A minibinder for an Asgard C2HC/C3H-type domain-containing protein

The target is a C2HC/C3H-type domain-containing protein from the Asgard group.

Target sequence: MPKRSRCPHCGRLFNRDVLDEHIRKCRSRTHVTPSDSKKPKRKLLIVDGNNVAYHLRPRGKPRVANLVLAYQSLIRAGFKPTIVVSSALVHQIDKPESLRELLSRGLAIEAPRGTNDDFAIIQAAKKKNADIVSNDRFLDWIERFPWIDSRLRRYRMTPTGLILV

Starting binder sequence: MRERIMELLYELQDLMQEMFILALILGKEYIEEFERFSDEFFETLERIMRRLEEGEMDAETVVRELTELIRKMKEFLERLEEKFKQ

Here is the predicted structure of the unmutated complex.
């Protein structure tokens, strides 16, 4: 028997004496039933643009690069994302002219002035029958729109891409 | 060394954003070229980072590979910038 073997779920090499325990933990973390995590019913996604642009920016301006990375990652994953941003974001973001280009092409849309950004995201997702991509929990809205709970897609933003959780 | 890798990854993100925006401005032919470049780029980057995480590639090699990706992106970006000025 080989002393080390690869996990069939993640491909990492382990000594055989710990491999079975790793496989159990790896399977329970990464292999959820298809109906729970791998069932993409909705190709259309509404991306919470302010949430993404501000991700991990405690000292800096929100970044257009975050929006582009999210968009590209979701396209590569087979989705059709539309980014919703507040009307204020263009005045806060690091590269306003780049954001304006996304807006002019329809890859991003601004929430109407005078409306709540979260509400605009919710309405866009309802209208398009789309899921919402955001790390915001939308707690103030769940009583009115209980469907949010089943259509909210959380994410991890890594330096190499956005990954839906 | 991890700090250096993170700096290179942020530079790659900024370059990718610049290339995408410029391709949008230049139009469909350039968007299609960007998409082909982007597919190769993400595949290469994901492979490099996975091998680093799995201990199959050392950090010095990762820095060299990321630096080469940056060079290729800058060459592509320079080509787009030349077209934009015309």
């Amino acid at each position: 028997m080989p002393k080390r073997s690869r996990c069939p779920h993640c491909g990492r090499l382990f000594n055989r004496d710990v491999l079975d325990e790793h496989i159990r933990k790896c399977r329970s973390r990464t292999h959820v039933t298809p109906s729970d995590s791998k069932k993409p019913k909705r190709k259309l996604l509404i991306v919470d643009g302010n949430n993404v642009a501000y991700h991990l920016r405690p000292r800096g301006k929100p970044r257009v690069a975050n929006l582009v990375l999210a968009y590209q990652s979701l396209i590569r994953a087979g989705f059709k994302p539309t980014i919703v941003v507040s009307s204020a974001l263009v005045h806060q973001i690091d590269k306003p002219e780049s954001l304006r280009e996304l807006l002019s092409r329809g890859l991003a849309i601004e929430a109407p002035r005078g409306t709540n950004d979260d509400f605009a995201i919710i309405q866009a997702a309802k209208k398009k029958n789309a899921d919402i991509v955001s790390n915001d929990r939308f707690l103030d809205w769940i009583e009115r729109f209980p469907w949010i709970d089943s259509r909210l897609r959380r994410y991890r933003m890594t330096p190499t891409g956005l990954i839906l959780v | 060394m991890r700090e250096r890798i993170m700096e290179l990854l942020y530079e790659l993100q900024d370059l990718m954003q610049e290339m995408f925006i410029l391709a949008l401005i230049l139009g469909k032919e350039y968007i299609e070229e960007f998409e082909r470049f982007s597919d190769e780029f993400f595949e290469t980057l994901e492979r490099i980072m996975r091998r680093l995480e799995e201990g199959e590639m050392d950090a010095e090699t990762v820095v060299r590979e990321l630096t080469e990706l940056i060079r290729k992106m800058k060459e592509f970006l320079e080509r787009l910038e030349e077209k934009f000025k015309q």

Every structure and effect on binding described here is a prediction model's estimate, presumably a sensible one, and none is a measurement.

The first variant makes the mutation F20->V in the binder's first helix. In the starting design, which serves as the baseline, the phenylalanine ring lies among target residues V68, Y71, Q72, L102 and L107. By the model, the variant is far less likely to bind, and it cannot be placed on the target with confidence. Valine is hydrophobic too, but it is probably too short to fill this largely nonpolar space between target helices. F20 stays.

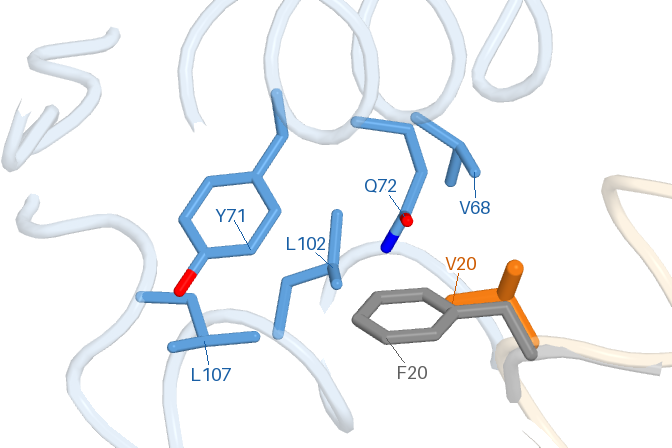
F20->V among target V68, Y71, Q72, L102 and L107, with the old side chain in gray, the new one in orange and the target's residues in blue. Dashes in these pictures mark polar contacts in a single prediction; the text counts only contacts that most of the models share.

The next variant pairs M6->Y with D14->W, both in the first helix. Binder M6 rests against target P159, and binder D14 forms a salt bridge with target R63. Predicted binding is much weaker, and no reliable complex emerges. Tryptophan removes the negative charge facing the arginine, and both mutations add bulk beside target loops. Either could be responsible, and neither is kept.

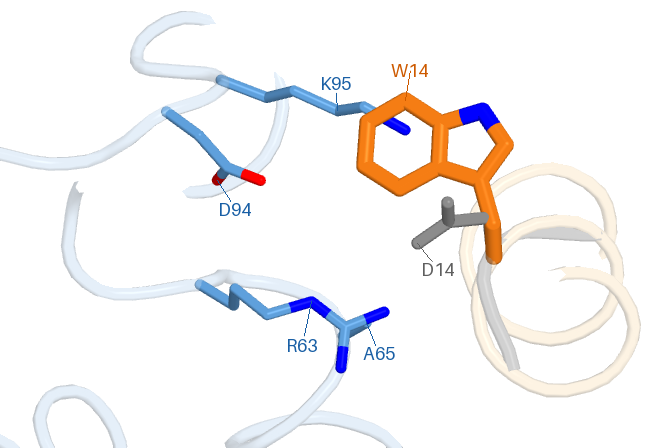
D14->W beside target R63, A65, D94 and K95.

Q13->V changes a glutamine in the middle of the first helix that touches target L69 and hydrogen-bonds to target R63 and the backbone of P159. The mutation is predicted to be very harmful. Valine retains the contact with L69, but the hydrogen bonds disappear, and binder Y10 also loses touch with target R63. The amide seems to tie this helix to separate target loops, which a hydrocarbon side chain cannot do in the same way.

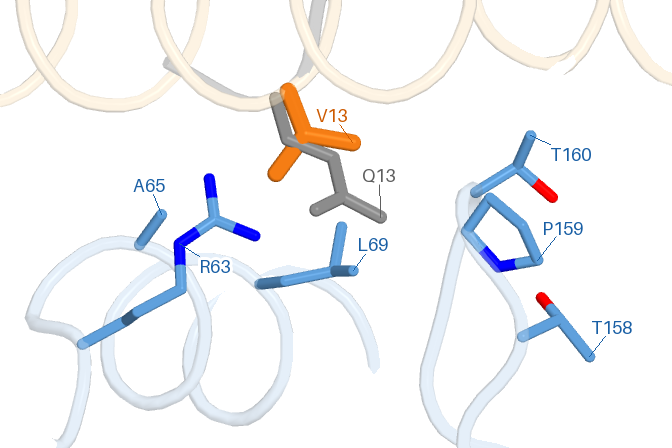
Q13->V with target R63, A65, L69 and P159.

In the binder's second helix, F34->L is combined with E46->M. F34 lies against target Q72, while E46 only grazes target R76. The model finds this variant much less likely to bind and gives it no dependable position on the target. Losing an aromatic ring may matter, as may losing an acid near an arginine, but such modest contacts do not readily explain so large an effect.

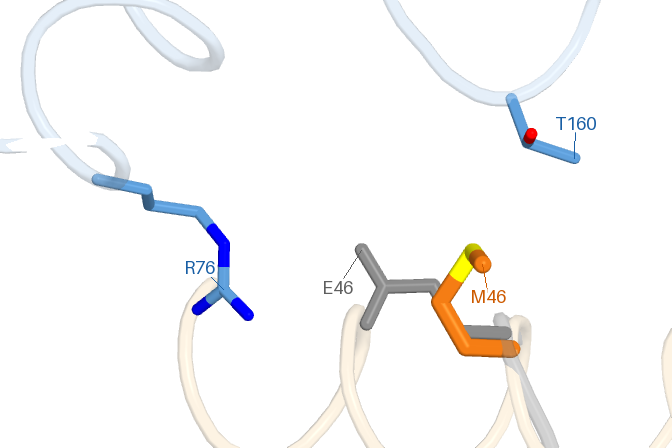
E46->M near target R76 and T160.

I21->Y replaces a first-helix isoleucine that sits against target S98, E101 and L102. Binding is predicted to be far weaker, and the arrangement of the complex becomes uncertain. Tyrosine may reach too far, or it may bury its hydroxyl group where no partner makes up for the loss of water. The starting design remains the baseline.

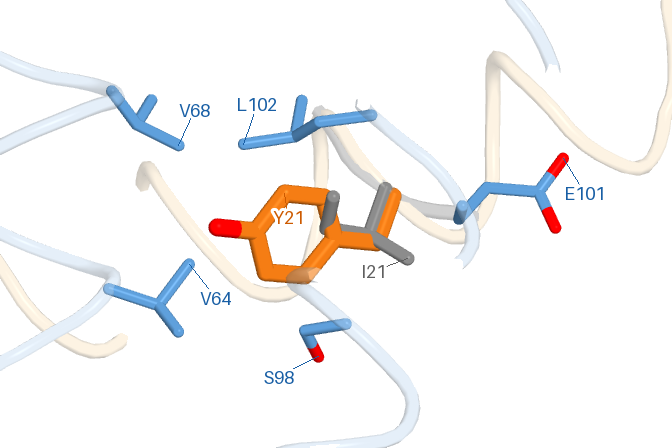
I21->Y with target V64, V68, S98, E101 and L102.

Q13->A returns to the binder glutamine that links target R63, L69 and the P159 backbone. This is predicted to be harmful, though less so than valine. Alanine makes only glancing contact with target R63, A65 and L69. Both replacements remove the amide, which supports a role for its hydrogen bonds. Alanine may cost less because it suits a helix better than valine, which branches close to the backbone.

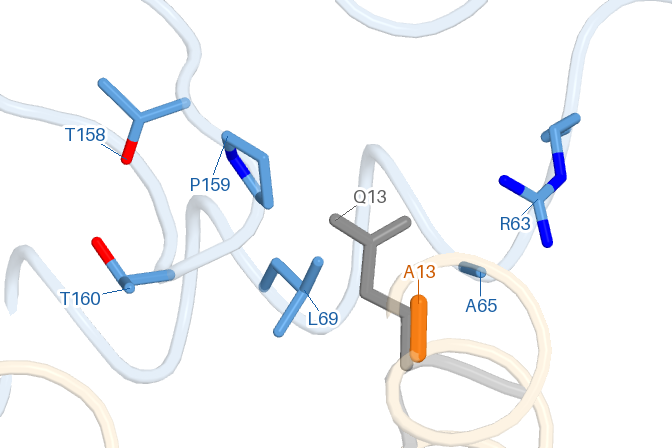
Q13->A with target R63, A65, L69 and P159.

Another variant combines F20->I with E53->W. Binder F20 occupies the patch formed by target V68, Y71, Q72, L102 and L107, whereas E53, in the binder's second helix, has no lasting contact with the target. The pair is far less likely to bind, by the model, which yields no trustworthy placement. The tryptophan's share is unknown, but the result agrees with the valine variant in suggesting that a smaller, branched side chain cannot stand in for the ring at position 20.

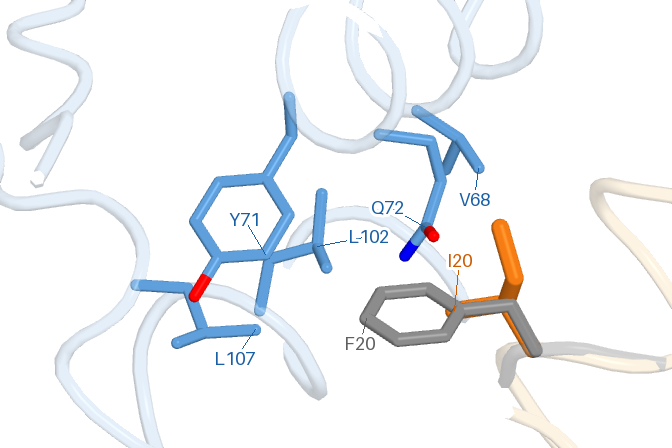
F20->I among target V68, Y71, Q72, L102 and L107.

Near the end of the first helix, I25->K replaces an isoleucine that leans on target E101. Predicted binding is stronger. The lysine lies against the same glutamate, and although no salt bridge is seen, a positive charge is plausibly a better neighbor for an acid than a purely nonpolar group. Lysine's long carbon chain can still provide some packing. This variant becomes the baseline.

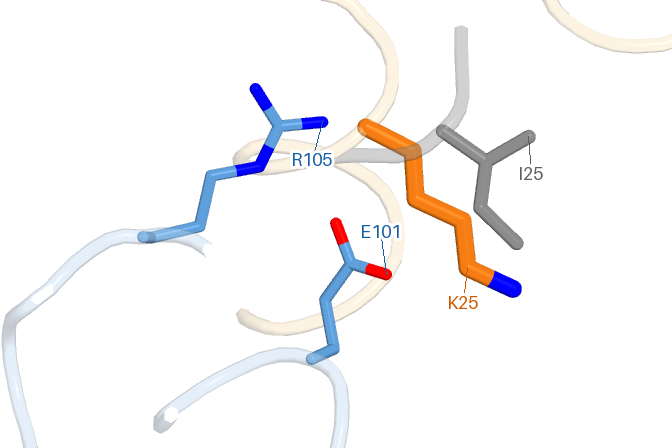
I25->K beside target E101 and R105.

E43->R reverses the charge of a second-helix residue that has no consistent partner on the target. The mutation is predicted to be harmless, but it brings no gain. Arginine finds no steady partner either, so the side chain probably faces mostly solvent. The baseline keeps E43.

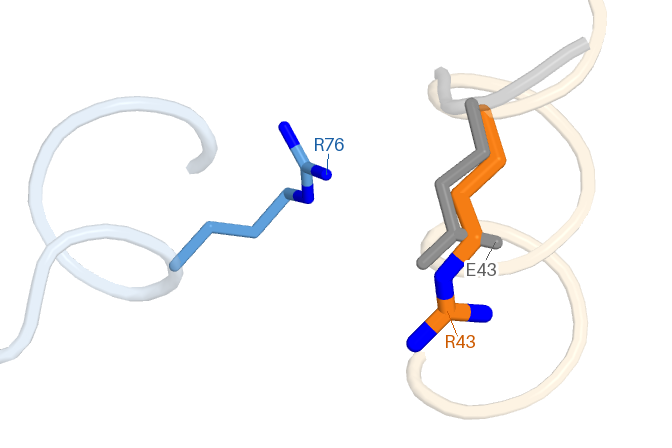
E43->R with target R76.

One turn along, E46->Q removes the charge from a binder glutamate that, in the present baseline, touches target T160. Predicted binding is about the same. Glutamine just brushes T160, which suggests that neither the charge nor the closer contact contributes much in this design. The mutation is not carried forward.

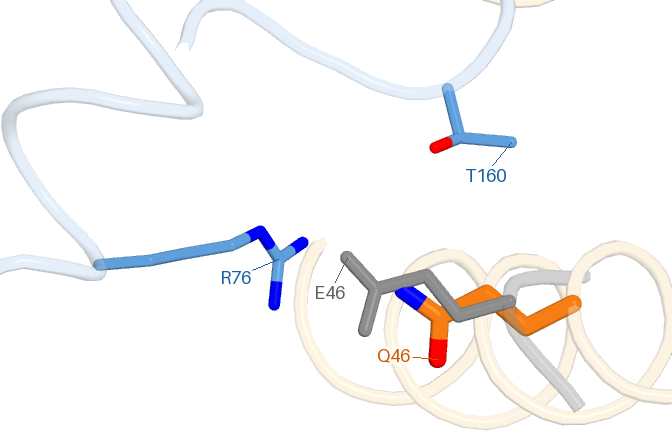
E46->Q near target R76 and T160.

Y10->F and F41->H are made together. Binder Y10, in the first helix, lies against target R63, while binder F41, in the second, has no regular contact with the target. By the model, this variant is more likely to bind. F10 now meets target L56 and P58, and a backbone hydrogen bond links it to R63. Binder D14 gains a salt bridge with target R59 and binder S38 a hydrogen bond to target R76, while binder F42 loses contact with target L69. Without its hydroxyl, the ring may settle more easily against the nonpolar part of the loop, although H41 could also act by adjusting the binder's helices. Both mutations enter the baseline.

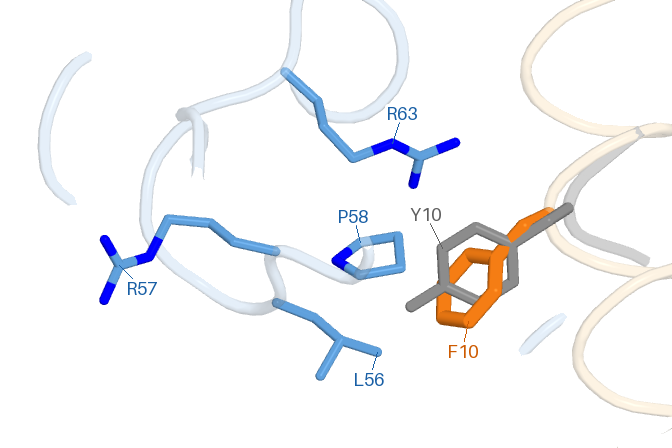
Y10->F beside target L56, R57, P58 and R63.

L12->Q puts an amide in place of a first-helix leucine that does not consistently reach the target. The mutation is predicted to be helpful. The new glutamine hydrogen-bonds to the backbone of target P159. Around it, binder M6 and F10 gain contact with that proline, and binder L9 with target T160. In exchange, the backbone bond from binder F10 to target R63 is lost, as are the bond from binder Q17 to target S98 and the contact of binder L24 with target L107. The likely benefit is a closer fit to the P159 loop, whose backbone offers a partner that leucine cannot use. Q12 joins the baseline.

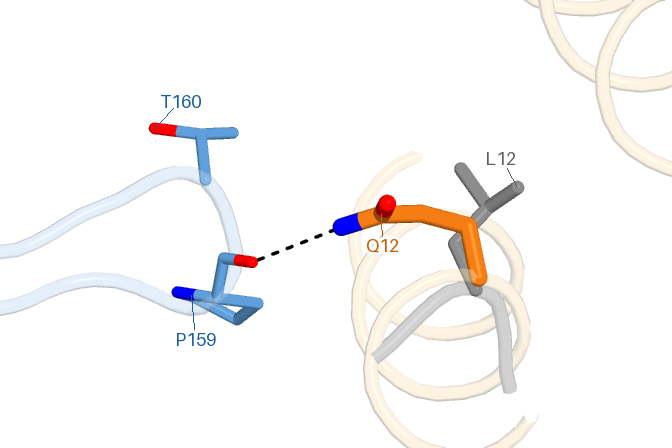
L12->Q beside target P159 and T160.

The next variant carries K25->Y and E43->I. Binder K25 rests on target E101, and binder E43 now comes just within reach of target R76. Predicted binding is much weaker. The tyrosine only skims target E101 and R105, and the isoleucine makes no stable contact. Farther away, binder M6, L9 and F10 lose their respective contacts with target P159, T160 and R63. New contacts appear, including a salt bridge from binder E54 to target R16, suggesting that the binder shifts. Loss of the lysine is a plausible cause, given its earlier benefit and the tolerance of arginine at position 43, but the isoleucine may contribute. Neither mutation is kept.

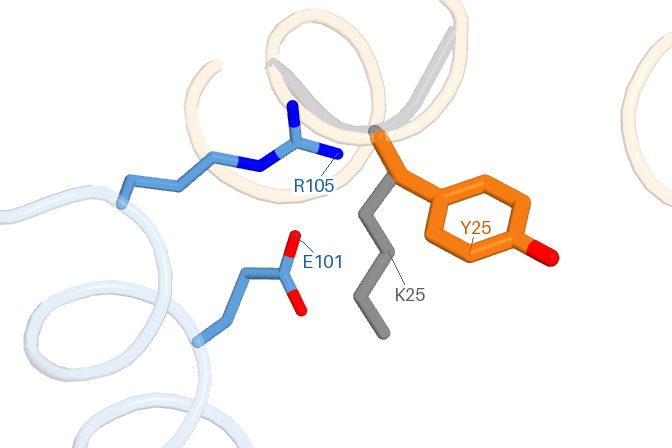
K25->Y beside target E101 and R105.

F34->I alters a second-helix ring that by now has only a faint contact with target Q72. The variant is about as likely to bind as the baseline, by the model. Isoleucine has no persistent contact with the target, so the ring appears dispensable here. This cautions against blaming position 34 alone for the earlier result with F34->L and E46->M, although the baseline has since changed. F34 stays.

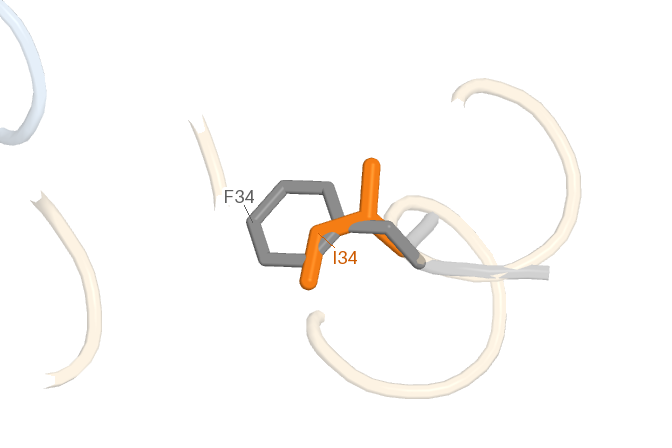
F34->I, with no target residue near enough to be drawn.

I21->F places a ring where the binder's isoleucine meets target S98, E101 and L102. It is predicted to be harmless, with no clear advantage. Phenylalanine keeps those neighbors and also reaches target V64 and V68. Binder Q17 gains a hydrogen bond to the backbone of target A65 but loses target V68 and K95, and the salt bridge from binder E18 to K95 disappears. The gains and losses may cancel. Since a ring fits here, tyrosine's earlier cost may come from its hydroxyl, though that variant has a different baseline. I21 is retained.

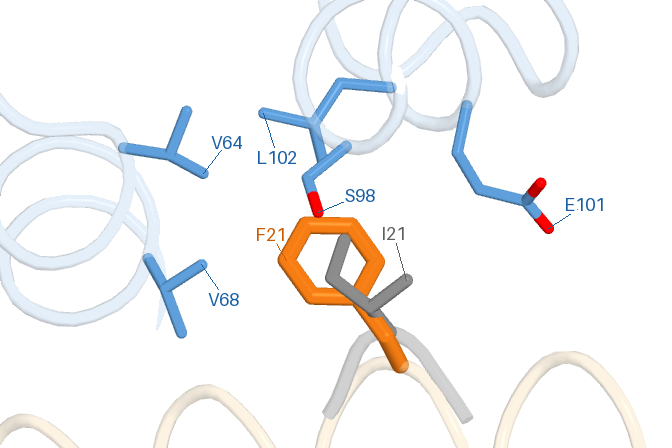
I21->F with target V64, V68, S98, E101 and L102.

Q17->W changes a first-helix glutamine that lies against target V64, A65 and V68 and hydrogen-bonds to target K95. The model rates the variant far less likely to bind and finds no convincing way to seat it. This position is in the middle of the interface, where there is probably too little room for a large, rigid indole.

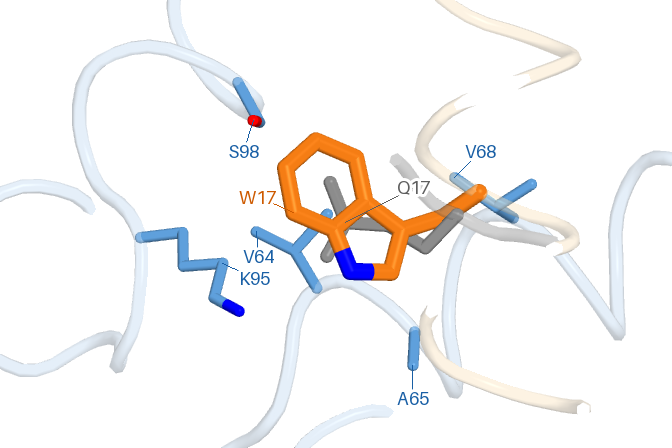
Q17->W with target V64, A65, V68, K95 and S98.

Q17->N shortens the same glutamine, the neighbor of target V64, A65, V68 and K95, while preserving its amide. Predicted binding is essentially unchanged. Asparagine still touches V64 and A65 but no longer reaches V68 or K95, and binder E18 also loses its salt bridge to K95. As with I21->F, the links to this target lysine seem expendable, so fitting the available space may matter more at position 17. The baseline keeps glutamine.

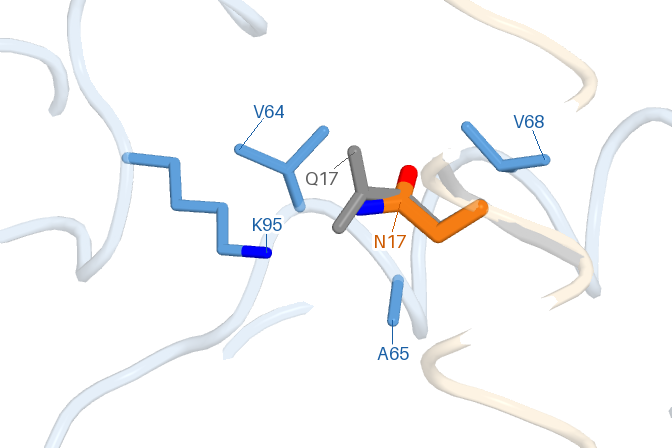
Q17->N with target V64, A65, V68 and K95.

F10->A is paired with E46->K. In the baseline, binder F10 touches target P58, R63 and P159, and binder E46 now forms a salt bridge with target R76. The pair is predicted to be harmful. Alanine has no steady hold on the target, and the lysine lies against target T160 with no bridge to R76. Binder Q17 regains its hydrogen bond to target S98, but binder Q13 loses its bond to target R63, and binder M6 and L9 lose contact with target P159 and T160, respectively. Removing the ring may loosen this end of the interface, and a positive charge near R76 may add repulsion. The variant does not separate these effects and is set aside.

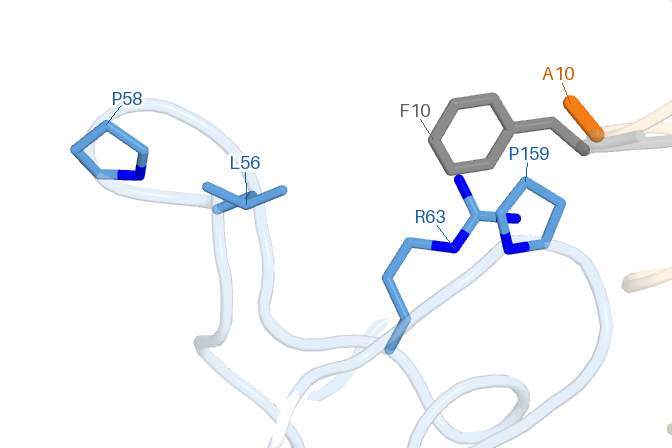
F10->A with target L56, P58, R63 and P159.

The best design overall carries Y10->F, L12->Q, I25->K and F41->H. Its predicted binding is far stronger than that of the starting design, and its interface is modelled with confidence.

Final binder sequence: MRERIMELLFEQQDLMQEMFILALKLGKEYIEEFERFSDEHFETLERIMRRLEEGEMDAETVVRELTELIRKMKEFLERLEEKFKQ

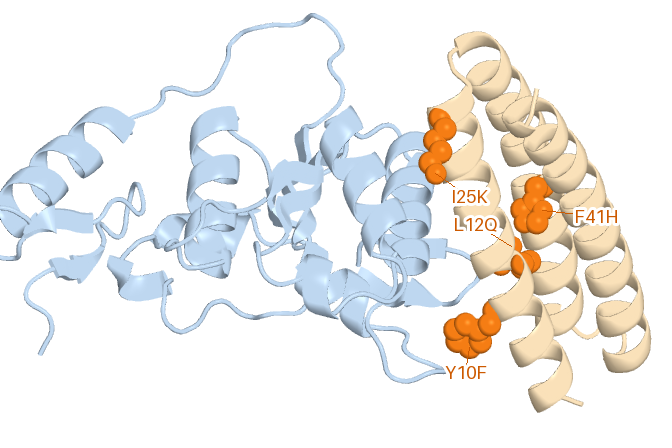
The whole final complex, with the target in pale blue, the binder in pale orange and the side chains that differ from the start as orange spheres.

The predictions favor a binder whose first helix carries most of the interface. They favor phenylalanine at position 20, set among target V68, Y71, Q72, L102 and L107, with a nonpolar isoleucine or phenylalanine beside it at 21 and a modest amide, glutamine or asparagine, at 17. Toward the target's loops, they favor glutamine at 12 for the backbone of target P159, and glutamine at 13, which in the final complex hydrogen-bonds to target R63, N66 and the A65 backbone. Lysine is the preferred residue tried at 25, next to target E101. Phenylalanine at 10 and aspartate at 14, the latter paired with target R59 and R63, also appear favorable, although that evidence comes only from paired mutations.

The second helix lends support, with binder D39, F42 and E46 gathered around target R76, and it tolerates the single mutations tried at 34, 43 and 46. The predictions argue against shrinking the ring at 20, removing the amide at 13, and placing tryptophan at 17 or tyrosine at 21. With less certainty, they also discourage large aromatic residues at 14 and 25, where charged side chains face opposite charges on the target.